Engineer: The target is a MerR family transcriptional regulator from Paenibacillus thiaminolyticus.

Target sequence: MDKLSIGRMAELNHTSVQTLRYYYKLGLLKPEFVDETTGYRYYSIKQCARLDLINYMKYLGMSLDNIMAWFDSEDIASIPAMLREQAALVDRKRKELEQMDKAIQVSIKNYDTYMNAPQDGQLVLQRIPACYPIGEVPKTARCLKTR

Starting minibinder: MTPEERERLLERLEELSGGAITDDMKLFLRLIAAVDEAQGRELSDEDFIQKAYRFLLGVMAKTPEQEEAIRRAFEAVVAKDPEAQEALRELLRR

Modelled complex:
Amino acid sequence: MDKLSIGRMAELNHTSVQTLRYYYKLGLLKPEFVDETTGYRYYSIKQCARLDLINYMKYLGMSLDNIMAWFDSEDIASIPAMLREQAALVDRKRKELEQMDKAIQVSIKNYDTYMNAPQDGQLVLQRIPACYPIGEVPKTARCLKTR
Amino acid sequence: MTPEERERLLERLEELSGGAITDDMKLFLRLIAAVDEAQGRELSDEDFIQKAYRFLLGVMAKTPEQEEAIRRAFEAVVAKDPEAQEALRELLRR
């Protein structure tokens, strides 16, 4: 039998009935069959591929609006180009997160230095600016000693 | 299925299809596999073949000639495995 109730469609595709009703409301994925006697609506097994594609695009960070626009264009050949654009956005976000992480780590290091510093801030200043070459500055050497 | 096995399969399918399976189609199938892996879902060889067949014929093929070339390529790939052949035919029947 090629007809799937909304419950069976949800079960086979590891999604919820609520999600399928929402997609129907949006026009993104509508039941393909209507039983004229009962009015019950059914999905086809062929529609499982479309639902899977929707789920892959969502996982990759595409909005439902963009997914709907792509299906309306009927340009399947544009999927690779759209995915390359999404990969570029993800790469930019990853780089932003890396920069954010670096800033957080510097802030944590500065806080730890402050919390472990002598009460006399004058002493700390003298040790930081006065004695040390580039890159191997006394914070590193001092931290190793006090560890 | 390992990424190396997948690449060999995709190249074989392209060759068997006479180029009807395009570079863009192969890229799409690689991305699908990557998403499945990221979701903790590593497909068996047979499951990947069935998924690839469904996507290429159900979503990506544009002409009846391309559909037929793709269908023949997949049948050739599964020719030694009657269970895989039957599973493939079931996907076509709906």

Analyst: All structures and outcomes here are computed predictions, not measurements.

Engineer: Binder Phe28 rests against target Leu53, Ile79 and Leu83, and Gln39 against target Tyr59. How would binding shift with F28H and Q39N?

Analyst: It is predicted to weaken, and no reliable pose emerges. Polar histidine probably suits that hydrophobic patch poorly, though either mutation could be responsible.

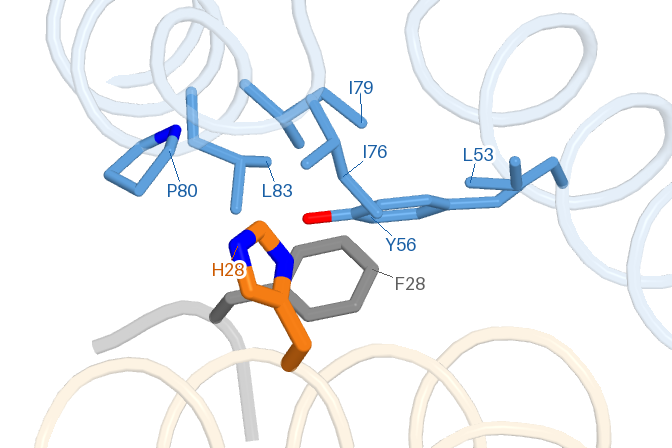
F28H near target Leu53, Ile79 and Leu83, with the old side chain gray, the new orange and target residues blue. Here and below, any dashes link polar atoms that lie close in one sampled model; the discussion ignores those that don't recur across predictions.

Engineer: Binder Leu27 touches target Pro80, and Met60 touches target Ile76. Can L27R with M60W be regarded as beneficial?

Analyst: Yes, predicted binding improves greatly, making this the best design so far. Arg27 finds no stable partner, but Trp60 spans target Trp70, Ile76 and Ile79. Broader hydrophobic coverage may explain the pair's gain.

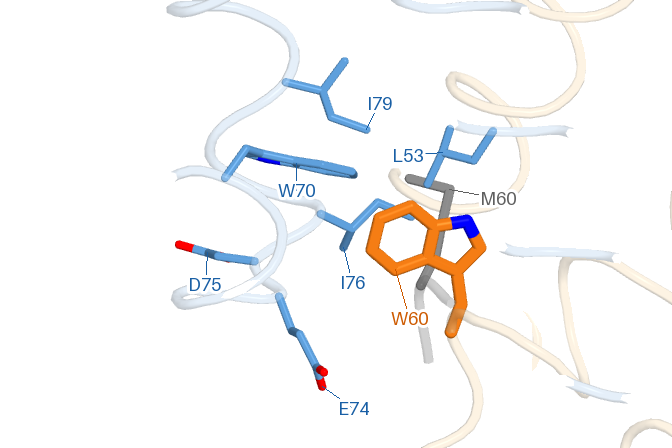
M60W beside target Trp70, Ile76 and Ile79.

Engineer: Consider V35M with K62A. Binder Val35 nestles among target Tyr56, Tyr59 and Leu60, while Lys62 salt-bridges target Glu74. Do they raise, lower or preserve binding?

Analyst: They lower predicted binding sharply, leaving the binder's placement uncertain. Methionine may crowd a snug site, and alanine cannot keep the salt bridge.

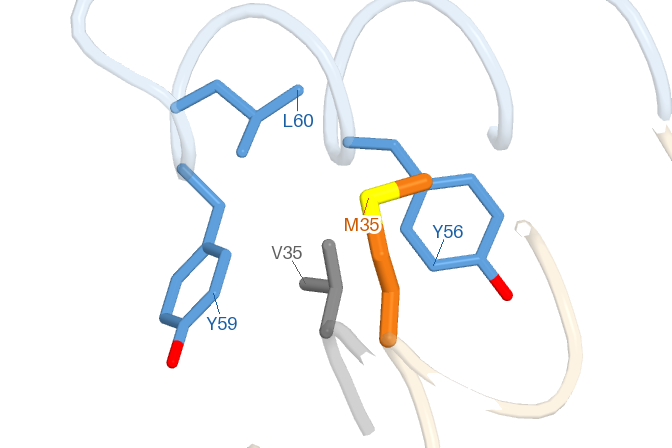
V35M among target Tyr56, Tyr59 and Leu60.

Engineer: I only have budget for improvements. Does combining D24E, L31F, I32M and R71I qualify? Binder Asp24 meets target Ile76, Leu31 meets target Leu60 and Leu83, and Ile32 meets target Tyr56; Arg71 lacks a consistent contact.

Analyst: It doesn't; expected binding falls steeply. With no dependable pose, the contacts cannot say which mutation hurts.

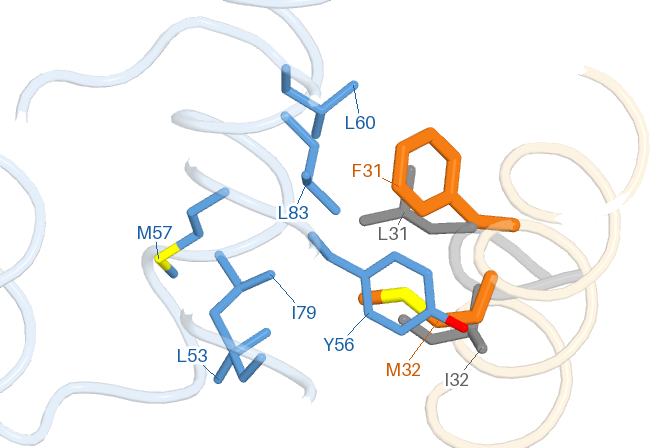
L31F and I32M near target Tyr56, Leu60 and Leu83.

Engineer: How would binding shift with R41K, F55Y, K62R and R93H? Binder Phe55 lies against target Ala49, Asp52, Leu53 and Tyr56. Arg41 grazes target Tyr56, Lys62 pairs with target Glu74, and Arg93 has no regular partner.

Analyst: It is predicted to weaken greatly, with no convincing pose. Burying tyrosine's hydroxyl could be costly, but this candidate doesn't isolate that.

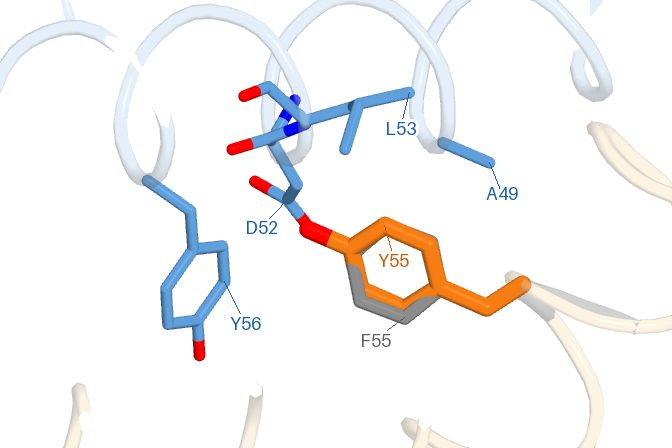
F55Y overlaid on the earlier pose, with target Ala49, Asp52, Leu53 and Tyr56.

Engineer: Binder Arg27 has no stable partner, and Leu31 touches target Leu60 and Leu83. Is R27W with L31F beneficial?

Analyst: Yes, modelled binding improves, and both carry forward. Trp27 covers target Ile79, Pro80 and Leu83, while Phe31 adds target Met57. The aromatic rings plausibly fill out this nonpolar surface, so L31F is acceptable in this company.

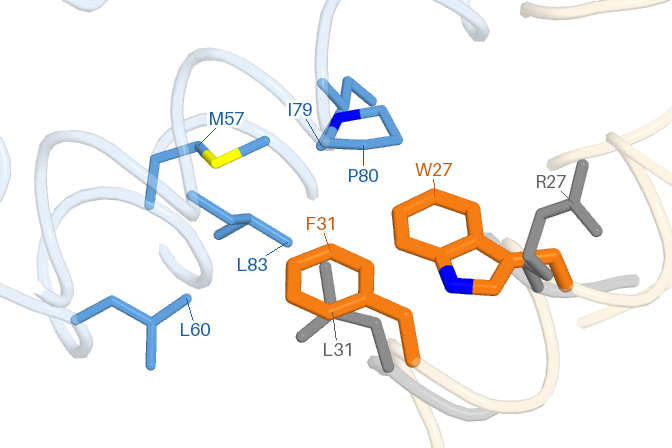
R27W and L31F against target Met57, Leu60, Ile79, Pro80 and Leu83.

Engineer: Consider D36L with L92Y. Binder Asp36 hydrogen-bonds to target Tyr56, while Leu92 makes no lasting contact. Does binding rise, fall or hold?

Analyst: It falls in the prediction. Leu36 still touches target Tyr56, but its side chain cannot hydrogen-bond, a likely cost. Binder Tyr92 stays unengaged.

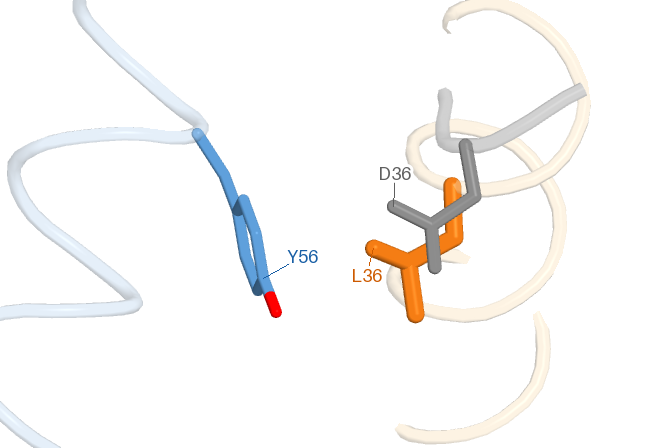
D36L beside target Tyr56.

Engineer: Does D24M with W60V earn a place in my budget? Binder Asp24 touches target Ile76, and Trp60 contacts target Leu53, Trp70, Asp75, Ile76 and Ile79.

Analyst: It does; predicted binding rises, giving the best design so far. Met24 reaches target Ile76 and Ala77. Val60 keeps only target Ile76, but binder Val59 gains target Arg50 and Trp70. The smaller residue may let its neighbor settle closer, or methionine may supply the gain.

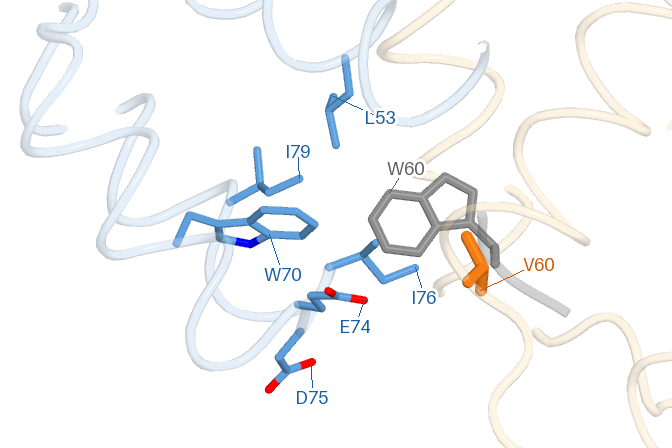
W60V near target Trp70, Ile76 and Ile79.

Engineer: Binder Val60 touches target Ile76, and Leu92 remains unengaged. How would binding shift with V60M and L92Y?

Analyst: It is expected to weaken. Met60 retains target Ile76 and Tyr92 reaches target Ile45, but binder Met24, Phe31 and Val59 each lose some packing. Perhaps the longer side chain at 60 disturbs their fit.

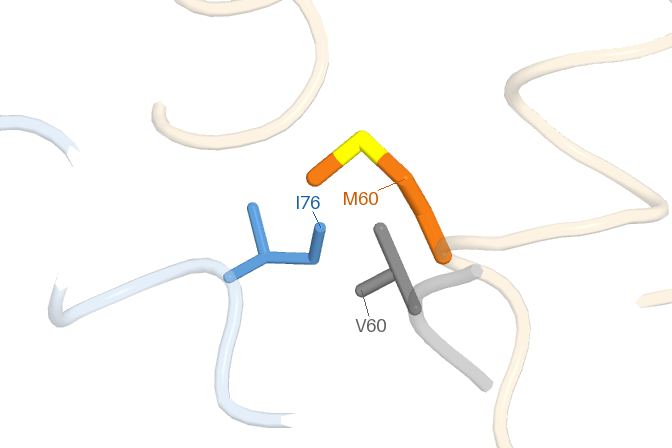
V60M beside target Ile76.

Engineer: Can F28W, F31S, R54S and E67D together be called beneficial? Binder Phe28 contacts target Leu53, Ile76 and Ile79; Phe31 contacts target Leu60, Ile79 and Leu83. Arg54 salt-bridges target Asp52, and Glu67 brushes target Lys46.

Analyst: No, they are predicted to be strongly detrimental. The pose shifts: Trp28 and Ser31 meet target Tyr56, Ser54 meets target Ile45 and Cys48, and Asp67 pairs with target Lys46. Target Asp52 loses its arginine partner and sits near binder Asp36. That repulsion and the missing Phe31 ring probably contribute.

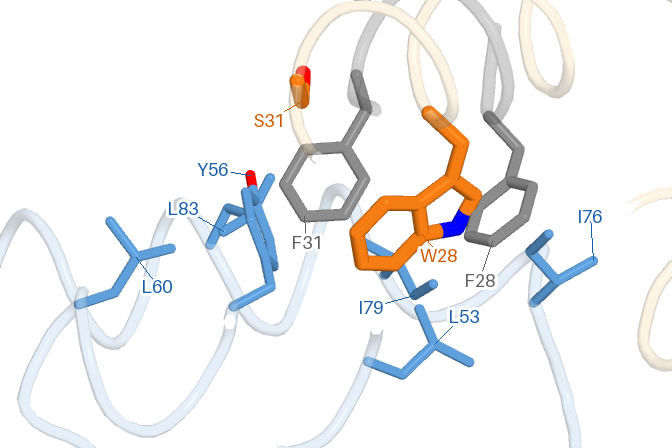
F28W and F31S near target Leu53, Tyr56, Leu60 and Ile79.

Engineer: Consider I32M with A38I. Binder Ile32 leans on target Tyr56, and Ala38 touches target Tyr59, hydrogen-bonding through the backbone. Is binding raised, lowered or preserved?

Analyst: Lowered substantially, in the prediction. Both replacements still touch their tyrosines, but binder Phe31 loses target Ile79, and Val59 loses target Arg50 and Trp70. Reshaping this spot may loosen packing elsewhere.

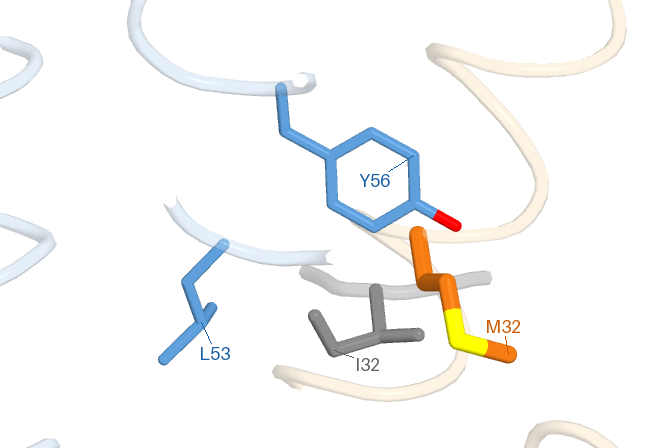
I32M near target Leu53 and Tyr56.

Engineer: Does a candidate with D45E, F55M, L91Y and R93E qualify for my budget? Of these binder positions, only Phe55 consistently touches the target, at Ala49, Asp52, Leu53 and Tyr56.

Analyst: It qualifies; computed binding goes up, and all four stay. Met55 keeps those partners except target Tyr56, and Tyr91 reaches target Ile45. A flexible fit at 55 and the added contact could both help.

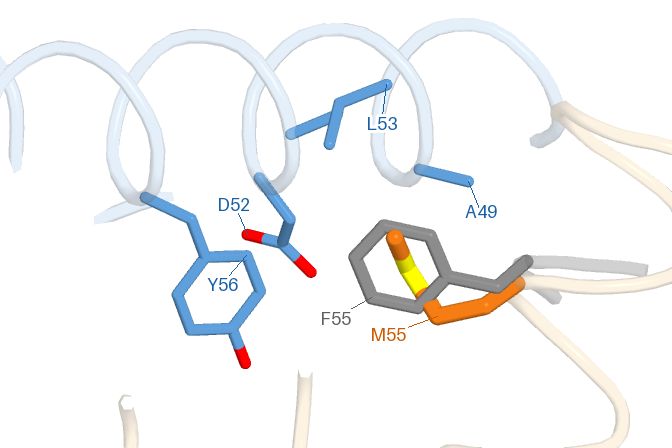
F55M against target Ala49, Asp52, Leu53 and Tyr56.

Engineer: How would binding shift with Q39L and M55A? Binder Gln39 touches target Tyr59, and Met55 touches target Ala49, Asp52 and Leu53.

Analyst: It is predicted to weaken. Leu39 adds target Tyr56, but Ala55 only skims target Ala49, probably leaving a gap.

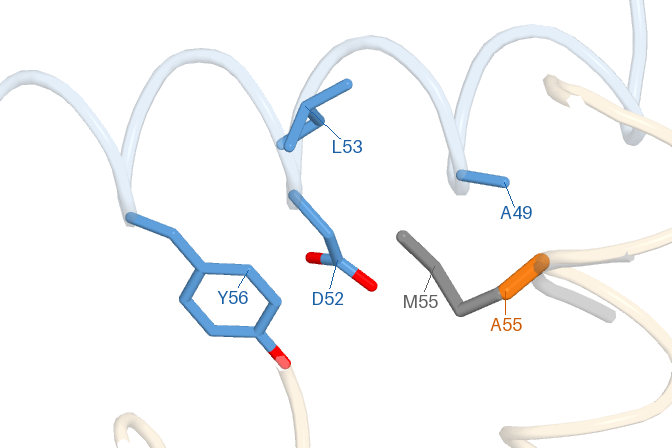
M55A near target Ala49, Asp52 and Leu53.

Engineer: Binder Ile32 and Asp36 both contact target Tyr56, the aspartate with a hydrogen bond. Is I32F with D36R beneficial?

Analyst: No, it is detrimental to modelled binding. Both new residues touch target Tyr56, but its hydrogen bonds to binder positions 36 and 51 disappear. Bulk apparently cannot replace those polar interactions.

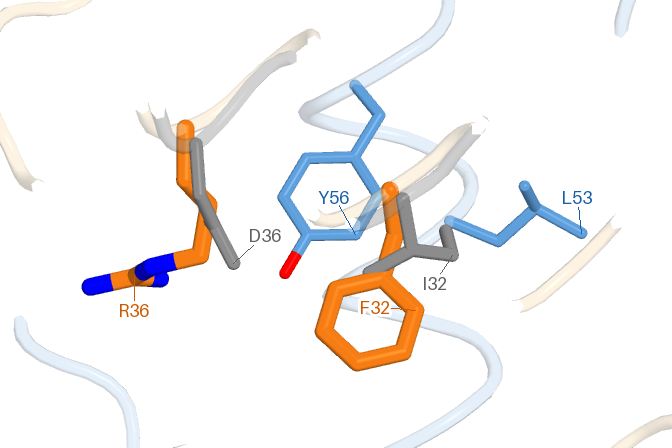
I32F and D36R near target Leu53 and Tyr56.

Engineer: Consider V35K with L57W. Binder Val35 sits among target Tyr56, Tyr59 and Leu60, while Leu57 grazes target Lys46. Do they raise, lower or preserve binding?

Analyst: They lower predicted binding greatly, and no trustworthy pose remains. Burying lysine's charge is a plausible cause, though tryptophan may contribute.

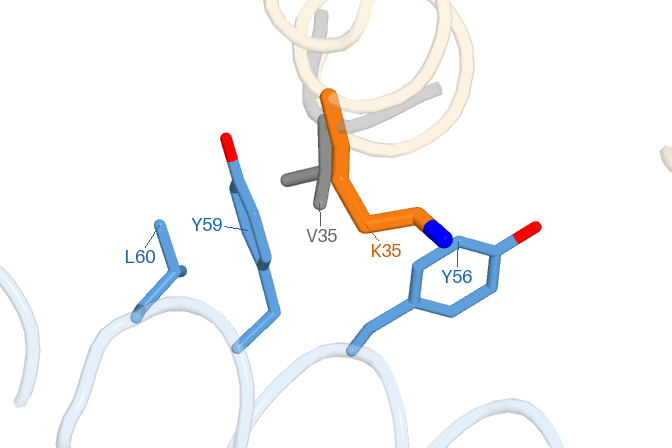
V35K overlaid on the earlier pose, with target Tyr56, Tyr59 and Leu60.

Engineer: Which design is best overall?

Analyst: The one carrying D24M, L27W, L31F, D45E, F55M, M60V, L91Y and R93E, predicted to bind far better than the start, with a confidently modelled interface.

Its sequence: MTPEERERLLERLEELSGGAITDMMKWFLRFIAAVDEAQGRELSEEDFIQKAYRMLLGVVAKTPEQEEAIRRAFEAVVAKDPEAQEALREYLER

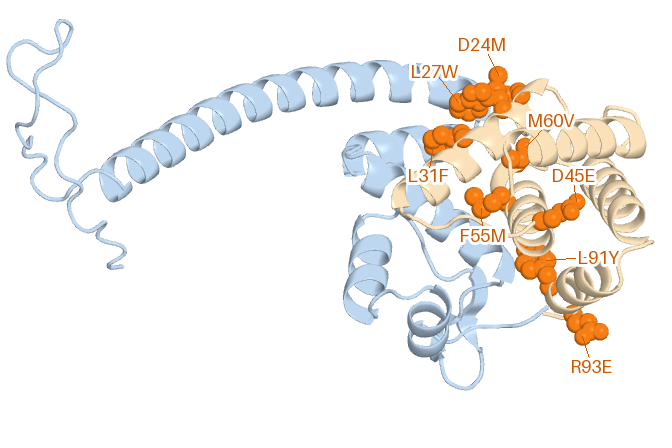
The final complex, with the target pale blue, the binder pale orange and mutated side chains as orange spheres.

Engineer: What does this target want from a binder?

Analyst: The predictions favor broad hydrophobic coverage. On the binder's second helix, Met24 and aromatic Trp27, Phe28 and Phe31 cover the target's patch around Ile76, Ile79 and Leu83, while compact Ile32, Val35 and Ala38 fit against target Tyr56 and Tyr59. The third helix supplies medium-sized nonpolar Met55, Val59 and Val60, and binder Tyr91 extends the interface to target Ile45.

They also favor keeping the polar partners: binder Asp36 and Lys51 for target Tyr56, Arg54 for target Asp52, and Lys62 for target Glu74. Because mutations come in groups, each position's role is inferred, but the predictions discourage polar replacements at binder positions 28 and 31, longer side chains at 32, 35 and 38, losing the hydrogen bond at 36, and trimming 55 to alanine.